Interviewer: A tyrosine on one target helix meets three binder side chains at once. It belongs to a bacterial helix-turn-helix conjugative transposon-like domain-containing protein, here paired with a 75-residue minibinder.

Target: MRKTKQEKLIEYEIVKRASEGDVDAINLVFAHYESYIRKLSLRPYTDEFGMTQFFVHYELKNRLETKLLEKILDFEAV

Starting binder: WRRAYRRFKRALREVSDSVPQDVVEELREEAEILVEIIEEEERRGRRGSRVRQLAEFGLGILADLLEVVARDVSQ

Predicted structure:
């Protein structure tokens, strides 16, 4: 696990392999963004006590994952 | 990269009422770190570096993901 500024970046070769369709590399890139995707897929609702709660909106999550895959495949390593 | 960062900031503002505030803060900090990386590489004259390219990739991802959310939350 990395917490420094320089260590927030995915290894270049992993991103390159993912852009070329390597499934294992794609899964590593997804793992890097997994927490952001899940958190962004949360949608608010007001509960019976008037409190704001959040639920995972799976259709939004799927769209986010599709967008991430699109960005991965568009990466130009050269 | 400046366009991606503008897109990021606009989209973050548009979703801020629908996304937990701690998530908003995390994303803002992440984008700022990526911009710092890009700016440092430019200052060093390394505009084609792998590190800069990765930071631009990350920033673009964050902007694109937020725009998906912004379109979903448009009332």

Designer: The structures and all effects on binding are a prediction model's presumably reasonable guesses, not measurements.

Interviewer: How does the binder with L62F and D72F stack up against the start?

Designer: Ahead, in predicted binding. On binder helix 3, Phe62 rests against target Tyr33 and Tyr36, which leucine only grazes. Binder Phe72 trades salt bridges with target Arg43 and Arg63 for packing against both, plus His57. Either substitution may help, and this design becomes the reference, the one to build on.

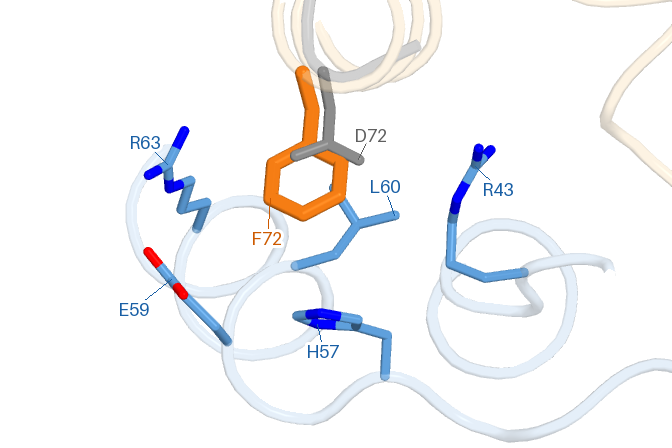
D72F, old side chain gray and new orange, with target Arg43, His57, Leu60 and Arg63 in blue. The close-ups each come from a single predicted structure, whose polar contacts are dashed; only those that persist from model to model count as bonds in the text.

Interviewer: Is the design with E36R and D64E worse at binding than the reference?

Designer: No, it is predicted to be equivalent, so the reference stands. Binder Arg36 finds no steady partner, while Glu64 shifts a salt bridge from target Lys71 to Lys67, plausibly an even exchange.

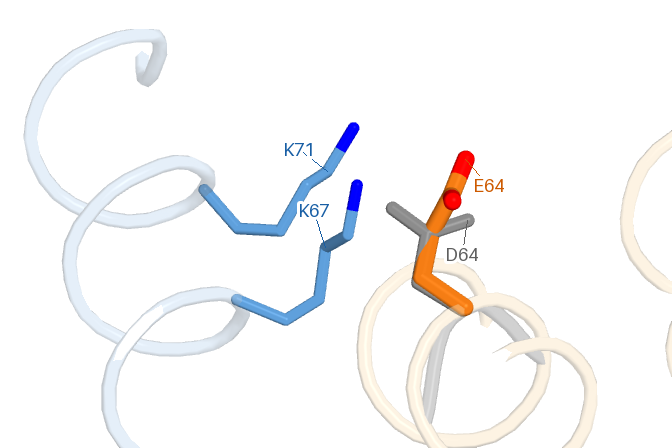
D64E beside target Lys67 and Lys71.

Interviewer: Would you expect I61Q with L66P to help engagement?

Designer: No, they should hinder it greatly. Binder Gln61 still meets target Tyr33, Leu68 and Lys71, but brings a polar amide to a largely hydrophobic patch. Proline may also distort helix 3, so either could be responsible.

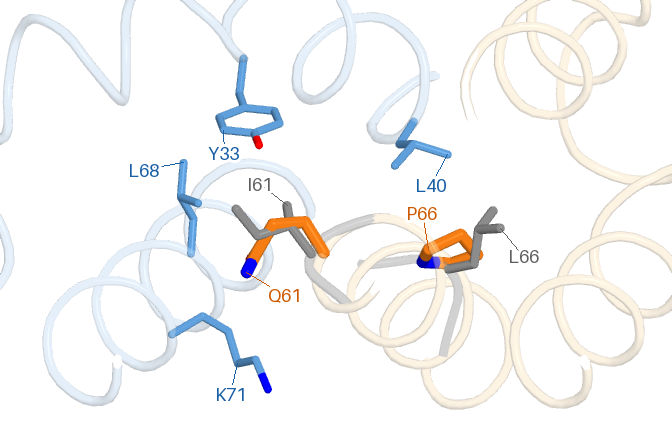
I61Q and L66P with target Tyr33, Leu40, Leu68 and Lys71.

Interviewer: How do F62L and V69I compare with the reference?

Designer: They fall behind in the prediction. Binder Ile69 additionally reaches target Leu60, but Leu62 lets go of target Tyr33 and Tyr36. Losing that aromatic packing may outweigh the gain.

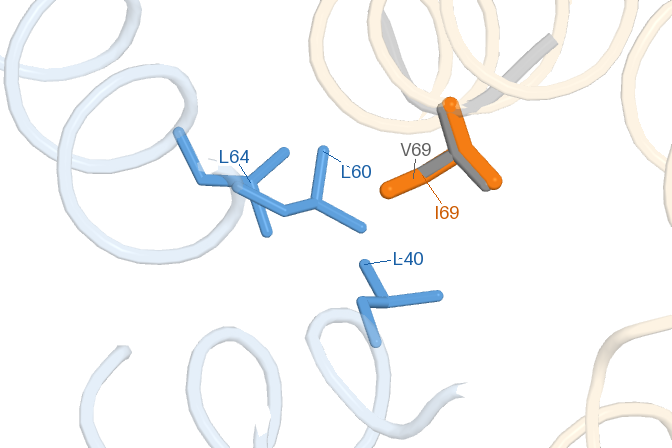
V69I among target Leu40, Leu60 and Leu64.

Interviewer: Is the Q53V design a worse binder?

Designer: No, it is predicted to be better, and becomes the reference. This helix 3 position gives up a hydrogen bond to target Tyr12, keeps Val78 and gains Phe75. Hydrophobic packing apparently repays the lost polar contact.

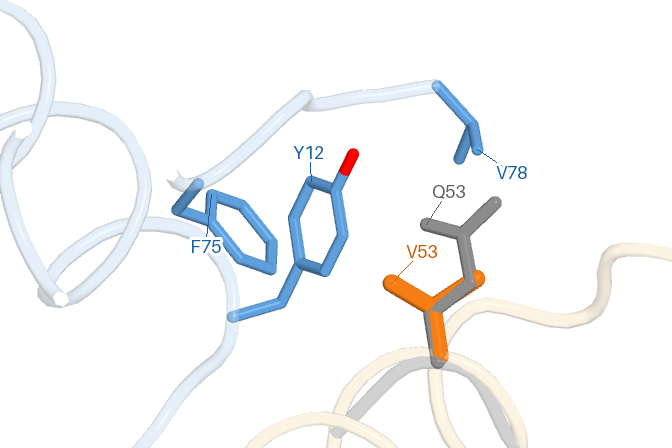
Q53V with target Tyr12, Phe75 and Val78.

Interviewer: Should L54W with V69W help?

Designer: No, binding should suffer badly. Binder Trp54 abandons target Leu9 and Val15 for Lys8 and Glu11, while binder Trp69 loses target Leu64. Both form new hydrogen bonds, but the rings may be too bulky for these sites.

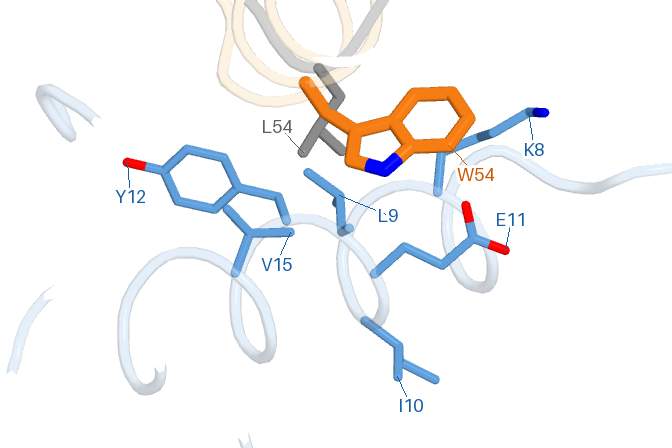
L54W near target Lys8, Leu9, Glu11, Tyr12 and Val15.

Interviewer: Where do I61W and D64V leave the binder?

Designer: Far behind the reference, as modelled. Binder Trp61 keeps isoleucine's partners, Val64 loses the salt bridge to target Lys71, and helix 2 sheds contacts with target Lys8 and Tyr36. Crowding, lost charge pairing or both could explain it.

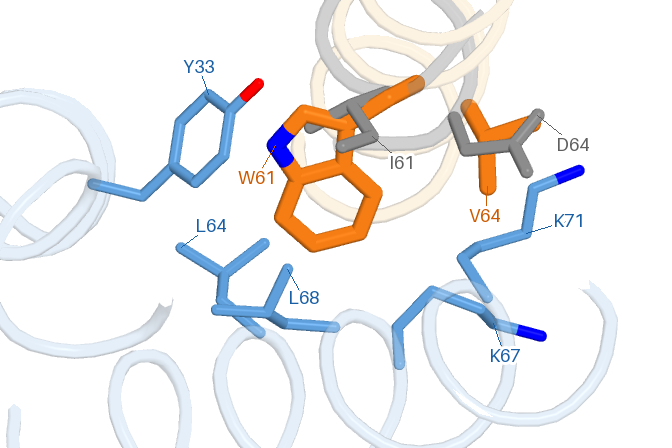
I61W and D64V with target Tyr33, Lys67, Leu68 and Lys71.

Interviewer: Is binding worse with A55N and D64Q?

Designer: No, computed binding is about equal, and neither is kept. Binder Gln64 lies along target Lys67 and Lys71 without a salt bridge, while binder Asn55 gains a hydrogen bond to target Lys8. The bridge seems dispensable, or compensated.

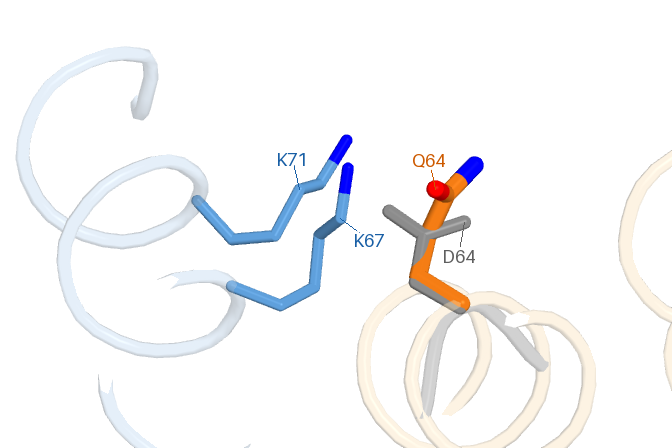
D64Q beside target Lys67 and Lys71.

Interviewer: Would V51K with F57M aid engagement?

Designer: No, predicted engagement seems unaffected. Binder position 51 stays peripheral. Binder Met57 retains target Val15 and Phe75 but loses Lys71 and Ile72, suggesting that a flexible hydrophobic chain can do much of the ring's job.

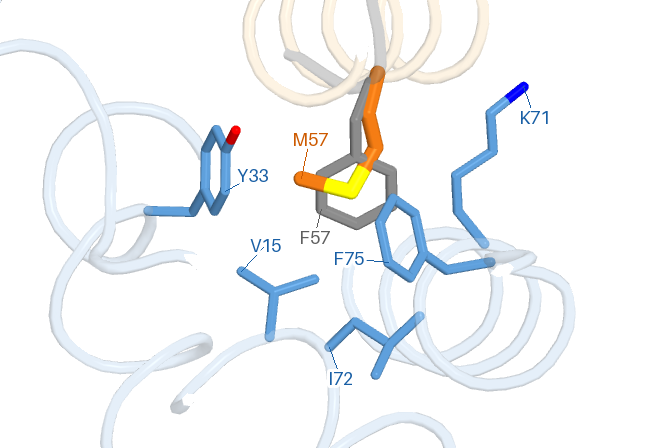
F57M with target Val15, Lys71, Ile72 and Phe75.

Interviewer: How does V51P stack up?

Designer: Roughly level in the prediction. Like valine, proline only brushes target Leu9. It sits near the beginning of helix 3, where proline is generally easier to accommodate.

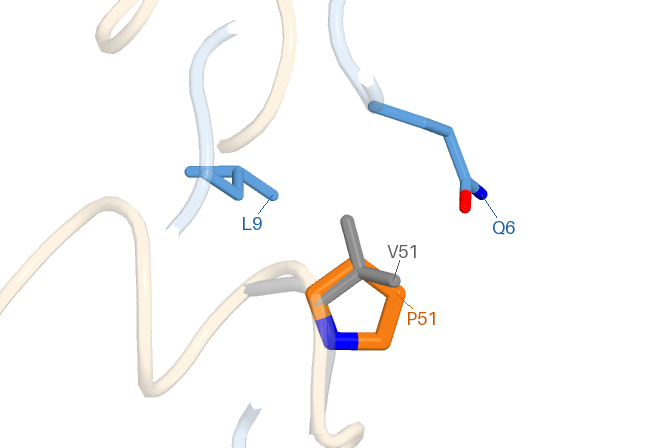
V51P near target Gln6 and Leu9.

Interviewer: Is the design with I37L and A55S worse?

Designer: Yes, it is predicted to be far worse. On helix 2, binder Leu37 loses isoleucine's hold on target Lys5 and Leu9, and binder Ser55 has no lasting contact. Side-chain branching may matter, though the local changes hardly explain so large a drop.

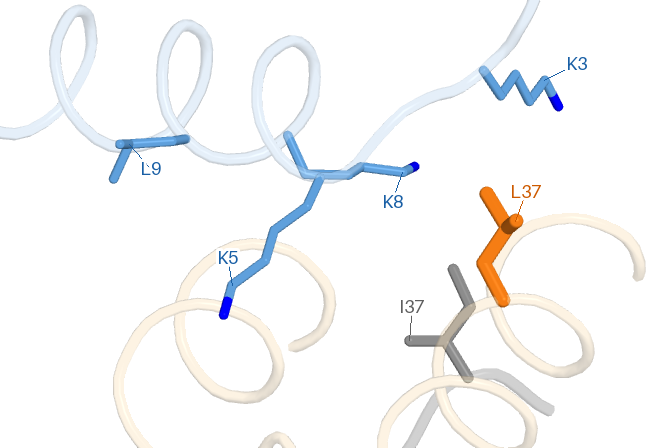
I37L with target Lys5, Lys8 and Leu9.

Interviewer: Would you expect V53R with F72D to help?

Designer: No, they should hinder binding. Binder Arg53 exchanges packing against target Phe75 for a hydrogen bond to the Glu76 backbone. Binder Asp72 recovers its salt bridges but loses target His57. Together, these polar contacts seem a poor replacement for hydrophobic ones.

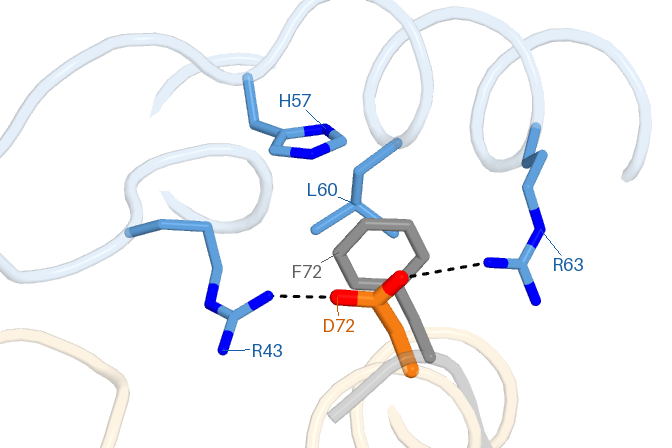
F72D among target Arg43, His57, Leu60 and Arg63.

Interviewer: How do V23F and V73I fare against the reference?

Designer: They are predicted to be ahead, and both carry forward. Binder Phe23, on helix 2, spans target Tyr36, Lys39 and Leu40, where valine meets only Lys39. Binder Ile73 keeps target Arg43. The ring's wider coverage may help, but neither substitution appears alone.

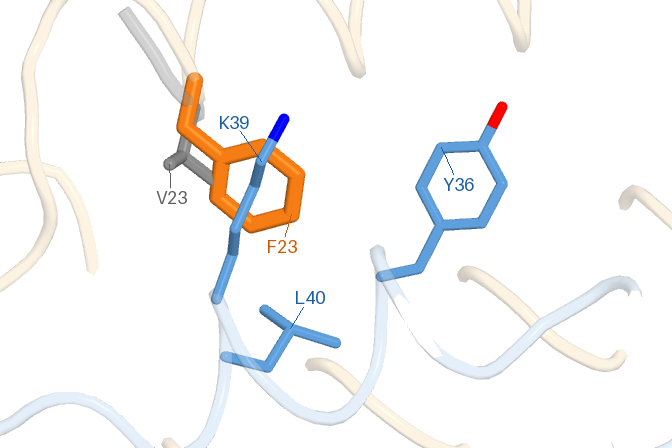
V23F with target Tyr36, Lys39 and Leu40.

Interviewer: Do F23A and I33F make binding worse?

Designer: No, it is modelled as equivalent, so the reference stays. Binder Ala23 keeps only target Lys39, while binder Phe33 preserves contact with target Lys5 and Lys8. Binder Glu26 and Leu27 pick up target Tyr36 and Leu40, perhaps covering for the missing ring.

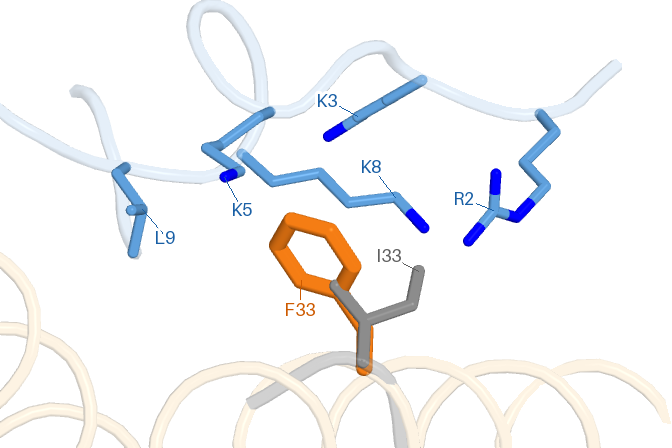
I33F near target Lys5 and Lys8.

Interviewer: Should E30Y with L54I improve engagement?

Designer: No, little change is expected. Binder Tyr30 loses the salt bridge to target Lys8 but hydrogen-bonds to its backbone and to target His32. Binder Ile54 adds target Ile10 and Phe75. The extra contacts bring no evident net benefit.

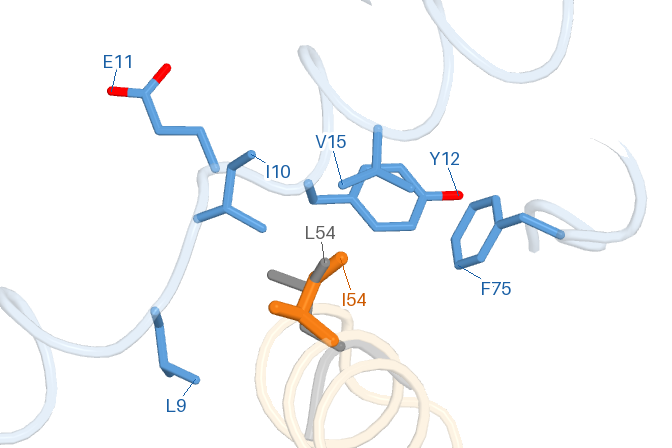
L54I with target Leu9, Ile10, Tyr12, Val15 and Phe75.

Interviewer: How does E30R with L65I compare?

Designer: About level in predicted binding. Binder Arg30 puts a positive charge near target Lys8 yet keeps the hydrogen bond to Tyr36. Binder Ile65 loses target Leu64 but retains Leu40 and Lys67. An acid at binder position 30 again looks optional.

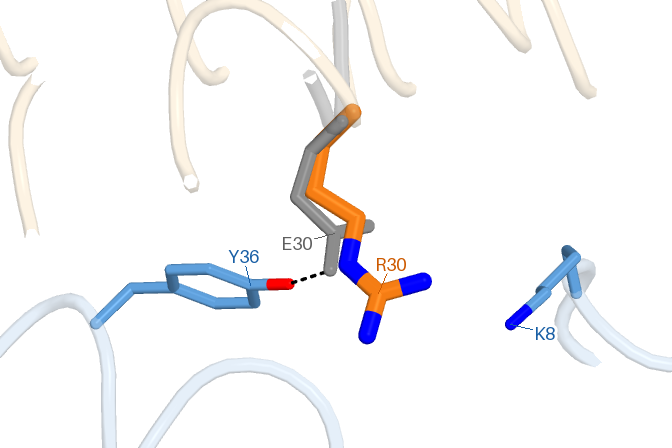
E30R beside target Lys8 and Tyr36.

Interviewer: Is the design with R50M and F57E a weaker binder?

Designer: Yes, much weaker by prediction. Binder Met50 loses a salt bridge to target Glu13. Binder Glu57 keeps only target Phe75, giving up Val15, Lys71 and Ile72. A charge against that hydrophobic patch is probably costly, although both substitutions may contribute.

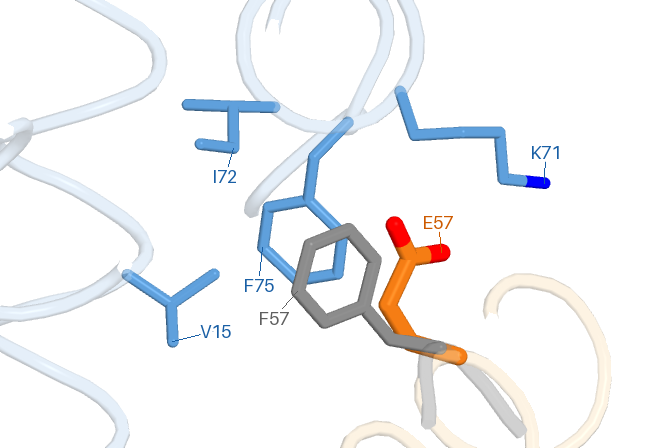
F57E with target Val15, Lys71, Ile72 and Phe75.

Interviewer: Would E26I with F57Y help?

Designer: No, they should hinder engagement. Binder Ile26 forfeits the salt bridge to target Lys39, and binder Tyr57 loses target Ile72, perhaps because its hydroxyl fits poorly. The two effects cannot be separated.

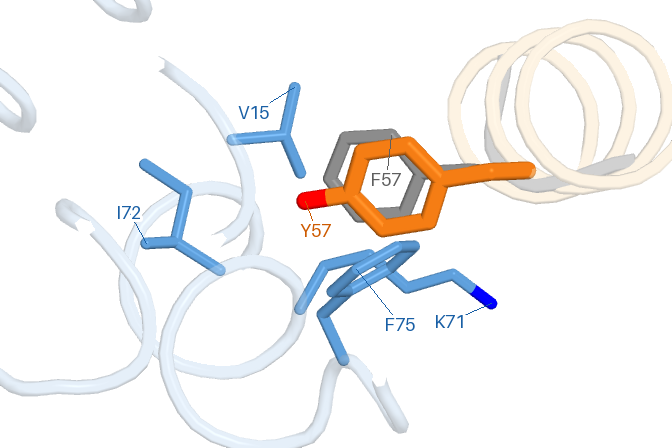
F57Y with target Val15, Lys71, Ile72 and Phe75.

Interviewer: Which design is best overall?

Designer: The one carrying V23F, Q53V, L62F, D72F and V73I. It is predicted to bind far better than the start, with a confidently modelled interface.

Its sequence: WRRAYRRFKRALREVSDSVPQDFVEELREEAEILVEIIEEEERRGRRGSRVRVLAEFGLGIFADLLEVVARFISQ

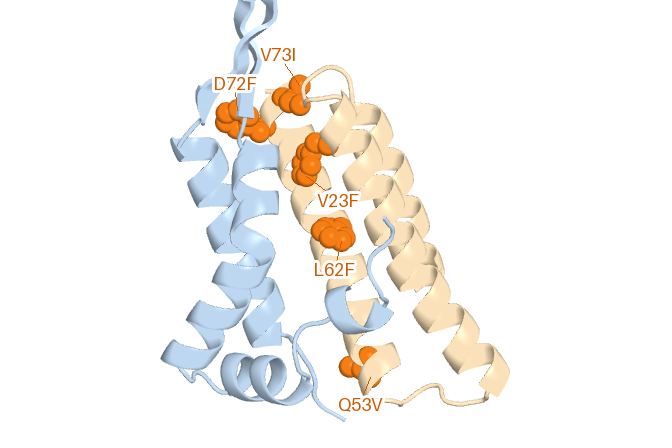
The final complex, target pale blue and binder pale orange, with side chains that differ from the start as orange spheres.

Interviewer: What does this target want from a binder?

Designer: The predictions favor a hydrophobic face on helix 3. That means valine at binder position 53 against target Phe75 and Val78, the only gain isolated to one substitution. They also favor designs with phenylalanine at 62 against target Tyr33 and Tyr36, and at 72 against the patch around target His57. Binder position 57 appears to suit phenylalanine or methionine, and 54, 61, 65 and 69 moderately sized aliphatic chains.

On helix 2, the favored design has isoleucine at 37 and phenylalanine at 23, though that ring seems replaceable and position 30 accepts varied chemistry. Salt bridges from binder Glu26 and Arg50 may be worth preserving.

The cautions all come from paired substitutions, so they are tentative. The predictions favor avoiding tryptophan at binder positions 54, 61 and 69, polar groups at 57 and 61, and proline deep within helix 3.